# Designing a minibinder against the tor operon response regulator inhibitor

The target is a small protein, the response regulator inhibitor for the tor operon. Its binding site spans helices, strands and loops, mixing lysines and arginines with nonpolar side chains.

Target sequence: MQHELQPDSLVDLKFIMADTGFGKTFIYDRIKSGDLPKAKVIHGRARWLYRDHCEFKNKLLSRANG

Starting minibinder, 83 residues: MSKREFYRELKEIIEENPGLPVSVIRRELDALTKAFLPSSLGPESTEARTGMSDDELHAFAIANDDFDDNPQPFLNFLRRQLA

Folding the sequences together gives this model.
Amino acid sequence: MQHELQPDSLVDLKFIMADTGFGKTFIYDRIKSGDLPKAKVIHGRARWLYRDHCEFKNKLLSRANG
Amino acid sequence: MSKREFYRELKEIIEENPGLPVSVIRRELDALTKAFLPSSLGPESTEARTGMSDDELHAFAIANDDFDDNPQPFLNFLRRQLA
């Protein structure tokens, strides 16, 4: 089964960690700073919109001036 | 069920089943959590129905997700709420 992520797809913290290469503490700090929005809570589980994750990555890449 | 009873029942599921696989415990936690925190709540907020502020709900969700790798953060969260 093929599954492509769409802007409104939901991802979890493990996805964000794997895709950015950063750990939980770094990502939680970025939530506190506002660079990544707080998770949506669905049935008591934390999820983020894929587009919000992608915007977060863009902010990280911007700072790297890479 | 009240928020305090919800937290107590979750803690009991974890503490009273130390030999069970994480996947089995996760299934029980998720079943109880879906009953207390349904995704479709109508027009009323989660806080009005459950007593969980947005910050508490977010902290709960983070600790709940961490259980799959390490049960201790979720147990610590639950213990703090029940203290």

All structures and binding outcomes here come from computation, not measurement.

The binder's fourth helix supplies most of the interface, helped by its second helix and a loop. Each candidate modifies the current lead, initially the starting design. Target residues are labelled as such; all others are the binder's.

## R26E, A61D, I62D

Problem: Is binding impaired by R26E, A61D and I62D?

Solution: Yes, severely, the prediction says. R26E removes a positive charge near target R45, but the aspartates replace fourth-helix residues nestled against target Y28, V41, R45 and A46. Burying charge there is probably costly, though no reliable pose emerges to confirm it.

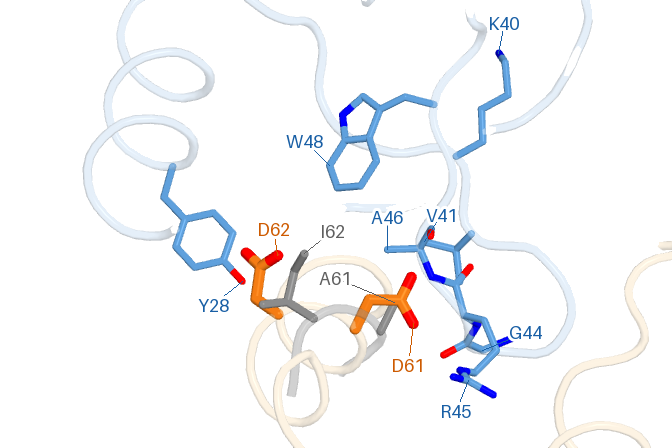
A61D and I62D overlaid on the earlier pose, with old side chains gray, new ones orange, and target residues including Y28 and V41 blue. These views use one predicted model apiece and draw its polar contacts as dashes; the text follows the consensus of the predictions, so the two can differ.

## H58Q, I62F

Problem: If we introduce H58Q and I62F, should we expect improvement?

Solution: Yes, improvement is expected, and this becomes the current lead. Q58 keeps histidine's contact with target K38 and A39, including the backbone hydrogen bond. Where isoleucine meets only target Y28, F62 also reaches target A46 and W48. The larger ring plausibly fills this nonpolar patch better, although neither substitution is tested alone.

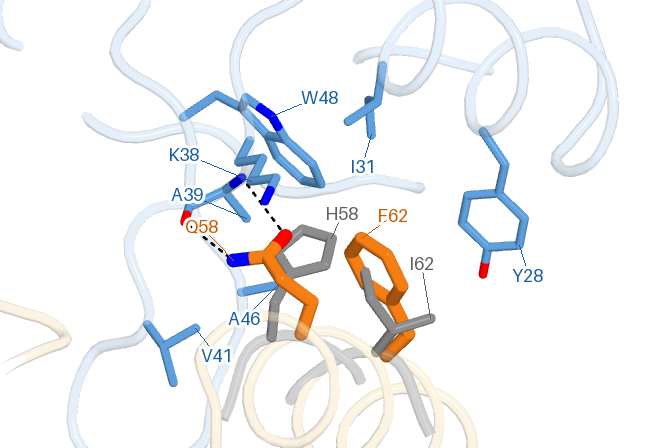
I62F and H58Q beside target Y28, A39, A46 and W48.

## S39T, F62L, D65S, D69Q

Problem: Do S39T, F62L, D65S and D69Q make the binder stick better?

Solution: No, predicted binding is far worse, with no dependable pose. Loop residue S39 normally rests on target H43. The other substitutions remove the F62 ring and the charges pairing D65 with target R45 and R47, and D69 with target K14. Any of these could matter.

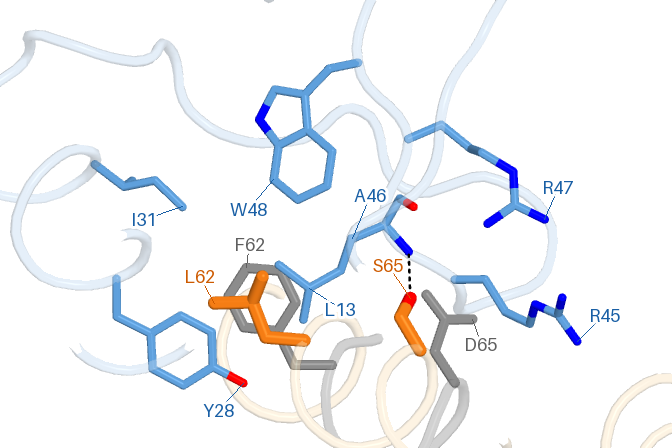
F62L and D65S with target Y28, R45, R47 and W48.

## S39L, D54Q

Problem: Does the S39L, D54Q candidate gain or lose affinity?

Solution: It loses predicted affinity. L39 extends the loop's contact from target H43 to target I42, but Q54 gives up the fourth-helix aspartate's salt bridge to target K38. The lost charge pairing may outweigh the added packing.

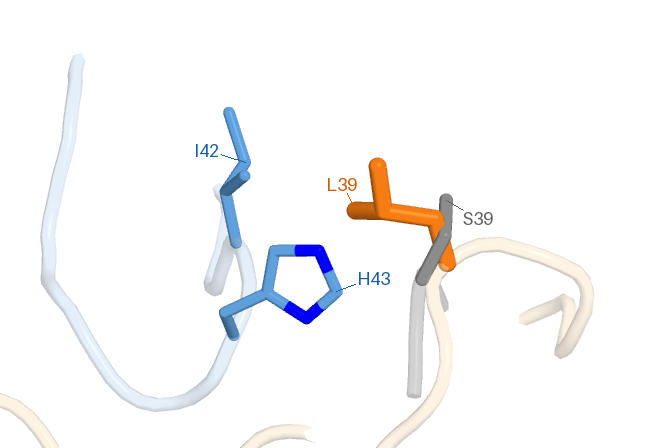
S39L beside target I42 and H43.

## R26M, K34E, D54I, F60L

Problem: Would you expect R26M, K34E, D54I and F60L to loosen the binder's hold?

Solution: Yes, the modelled hold loosens greatly. In the current lead, R26 lies near target R45, K34 against target H43 and F60 against target G44. Losing the D54 bridge to target K38 may contribute, but the new contacts are uncertain.

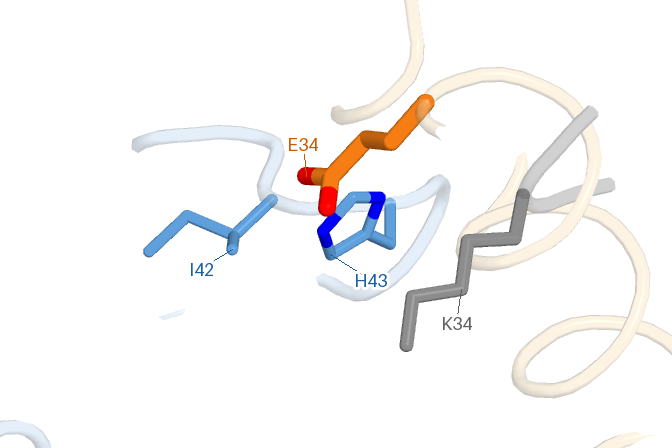
K34E overlaid on the earlier pose, near target I42 and H43.

## N64W, D68Q

Problem: Would the N64W, D68Q candidate bind better or worse than the current lead?

Solution: Far worse, by prediction. On the fourth helix, N64 hydrogen-bonds to the backbone of target G44, and D68 pairs with target R45. Tryptophan may crowd the target loop, and glutamine lacks the charge, though no trustworthy pose shows what happens.

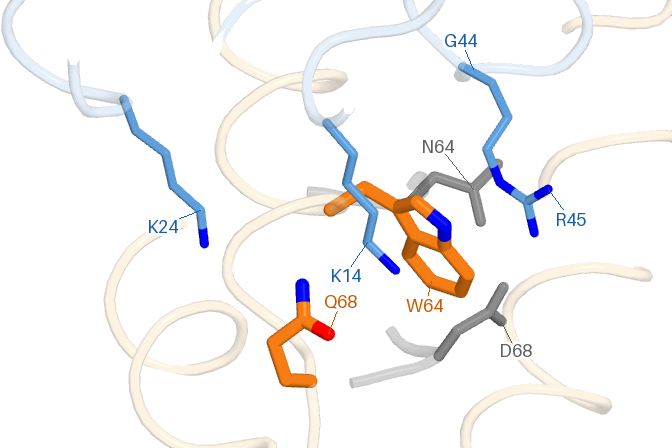
N64W and D68Q with target G44 and R45.

## F60I, D69I

Problem: Is binding impaired by F60I and D69I?

Solution: Yes, computed binding falls sharply, leaving the binder's placement uncertain. Glycine leaves its backbone accessible to a flat ring, so branched isoleucine may cover target G44 less well. I69 also cannot form a salt bridge with target K14.

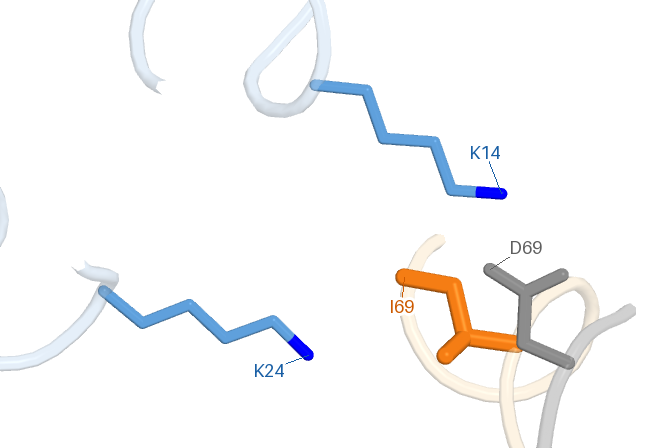
D69I overlaid on the earlier pose, near target K14 and K24.

## G42S, D54E, D66E

Problem: Should we expect G42S, D54E and D66E to improve the binder?

Solution: Yes, improvement is expected, and all three carry forward. E54 and E66 preserve the fourth helix's bridges to target K38 and K24, respectively, and E54 now also lies against its lysine. Glutamate's extra reach may help. Loop position 42 makes no lasting contact before or after.

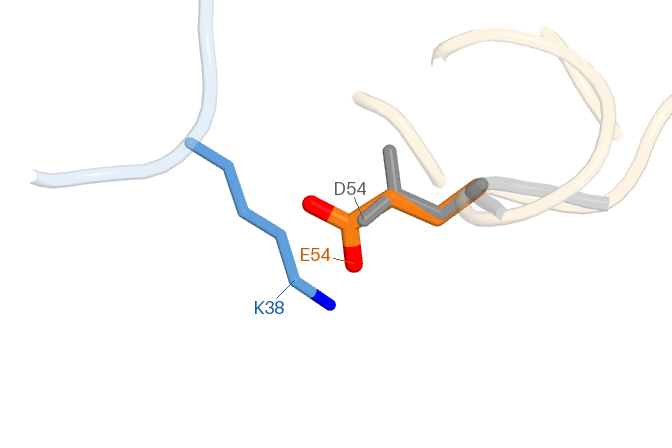
D54E beside target K38.

## D30G, E54L, L57F

Problem: Do D30G, E54L and L57F make the binder stick better?

Solution: No, predicted binding is much worse, and no convincing pose is found. The acids pairing with target R45 and K38 disappear. Glycine may also destabilize the second helix, and phenylalanine may be too bulky where L57 meets target V41.

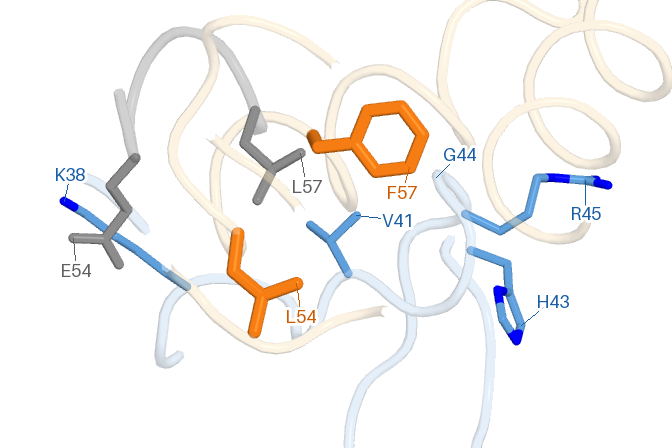
E54L and L57F overlaid on the earlier pose, near target K38 and V41.

## E9R, T33S

Problem: With E9R and T33S, is affinity gained or lost?

Solution: Predicted affinity rises, giving a new current lead. Position 9, on the first helix, has no persistent target contact either way. On the second helix, T33 grazes target H43 and G44, while S33 grazes only the histidine. These contacts do not explain the gain.

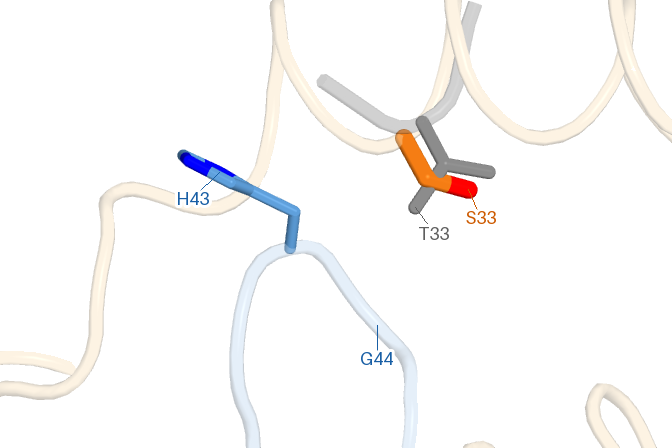
T33S beside target H43 and G44.

## K34L, F62K

Problem: Would you expect K34L and F62K to loosen the hold?

Solution: Yes, the modelled hold loosens. L34 retains contact with target H43. However, F62 touches target Y28, A39, A46 and W48 in the current lead, and K62 keeps only the tyrosine. Packing by E54 on target K38 and Q58 on target A39 also disappears. Lysine seems poorly suited to this nonpolar patch.

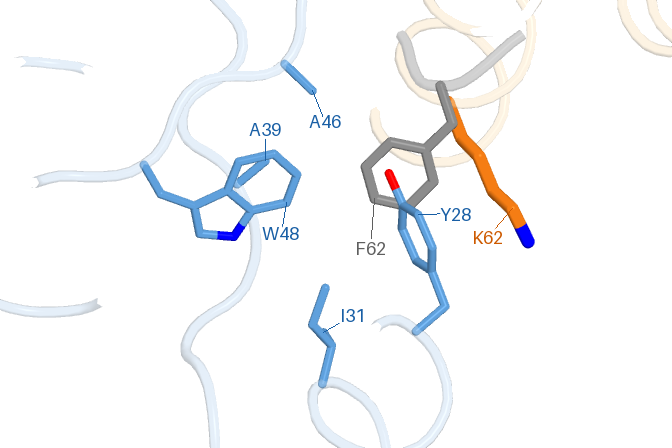
F62K with target Y28, A39, A46 and W48.

## E54K, L57I, D65L, E66D

Problem: Would E54K, L57I, D65L and E66D give better or worse binding?

Solution: Far worse predicted binding, without a credible pose. Likely causes are K54 facing the like charge of target K38, and L65 forfeiting bridges to target R45 and R47. The substitutions facing target V41 and K24, L57I and E66D, are chemically milder.

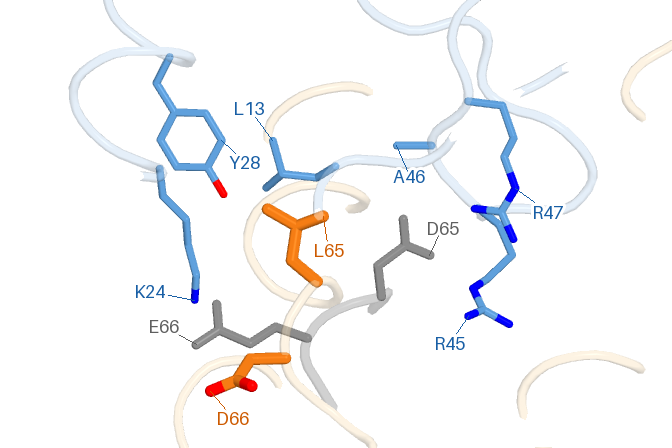
D65L and E66D overlaid on the earlier pose, near target K24, R45 and R47.

## S33I, K34R, F62S

Problem: Is binding impaired by S33I, K34R and F62S?

Solution: Yes, heavily, according to the prediction. Position 33 still only brushes the target, and R34 keeps the contact with target H43. S62 merely skims target Y28, abandoning the patch that phenylalanine covers. That lost packing is the likeliest cause.

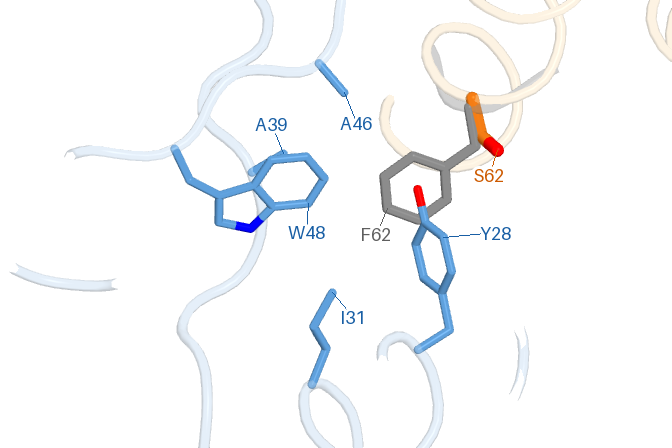
F62S with target Y28, A46 and W48.

## R26Y, S33L, L37T, E66S

Problem: If we introduce R26Y, S33L, L37T and E66S, should the binder improve?

Solution: No, expect a steep decline. S66 cannot form the salt bridge to target K24. The others reshape the surface facing target R45 and H43, where the backbone of loop residue L37 hydrogen-bonds to the histidine. With the pose unresolved, the cause stays open.

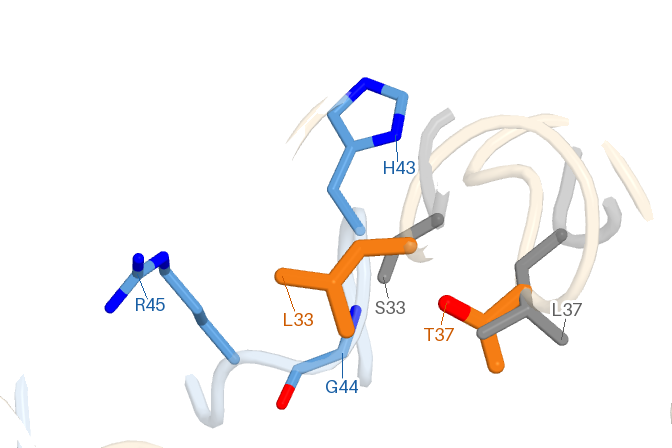
L37T and S33L near target H43, G44 and R45.

## S40G, E66D

Problem: Do S40G and E66D make the binder stick better?

Solution: No, predicted binding stays roughly level, and the current lead stands. D66 still pairs with target K24, suggesting that either acid serves. Loop position 40 has no stable target contact either way, and the L37 backbone bond to target H43 is lost without evident net cost.

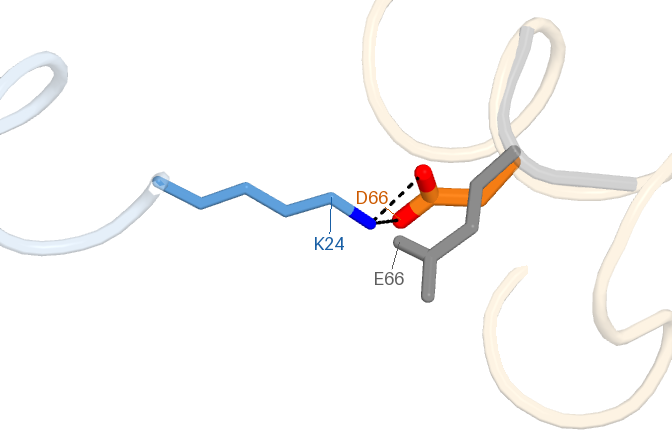
E66D beside target K24.

## A35R, S40G, T46F, P73A

Problem: Does the A35R, S40G, T46F, P73A candidate gain or lose affinity?

Solution: It gains predicted affinity and becomes the current lead. These positions, in the second helix, a loop, and the third and fifth helices, make no sustained target contact before or after. Elsewhere, D30 gains packing against target R45, while E54 packing on target K38 and the L37 bond to target H43 vanish. The contacts offer no clear explanation; an effect on the binder's fold is possible.

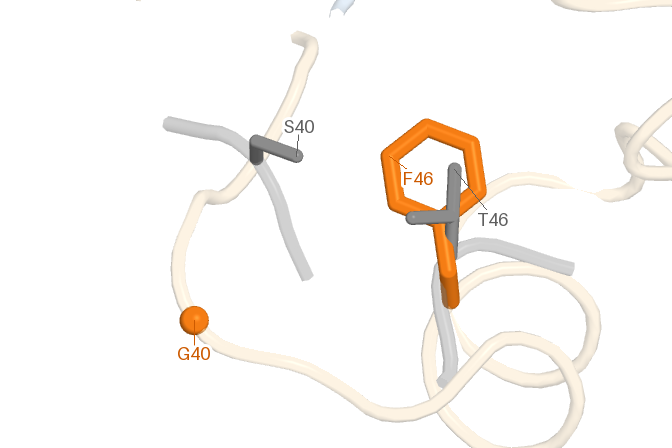
S40G and T46F, with the old binder overlaid on the new pose and no target residue close enough to draw.

## The accumulated substitutions

This last candidate is the best overall, predicted to bind far better than the start, with a confidently modelled interface. It carries E9R, T33S, A35R, S40G, G42S, T46F, D54E, H58Q, I62F, D66E and P73A.

Final sequence: MSKREFYRRLKEIIEENPGLPVSVIRRELDALSKRFLPSGLSPESFEARTGMSEDELQAFAFANDEFDDNPQAFLNFLRRQLA

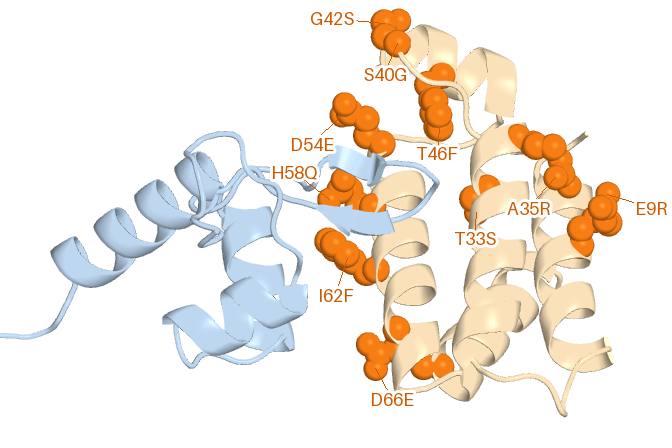
The whole final complex, target pale blue and binder pale orange, with side chains that differ from the start as orange spheres.

What does this target want? The predictions favor a nonpolar center on the fourth helix: phenylalanine at 62 against target Y28, I31, A46 and W48, L57 and small A61 against target V41, and F60 over target G44. Polar Q58, N64 and D65 hydrogen-bond to the target's backbone.

Around that center, they favor acids: E54 and D55 for target K38; D30, D65 and D68 for target R45; D65 also for target R47; either acid at 66 for target K24; and D69 for target K14.

They disfavor charged or small polar residues at 62, and every candidate that gives up a bridging acid fares worse. Because the substitutions come in groups, these preferences remain inferences about the individual positions.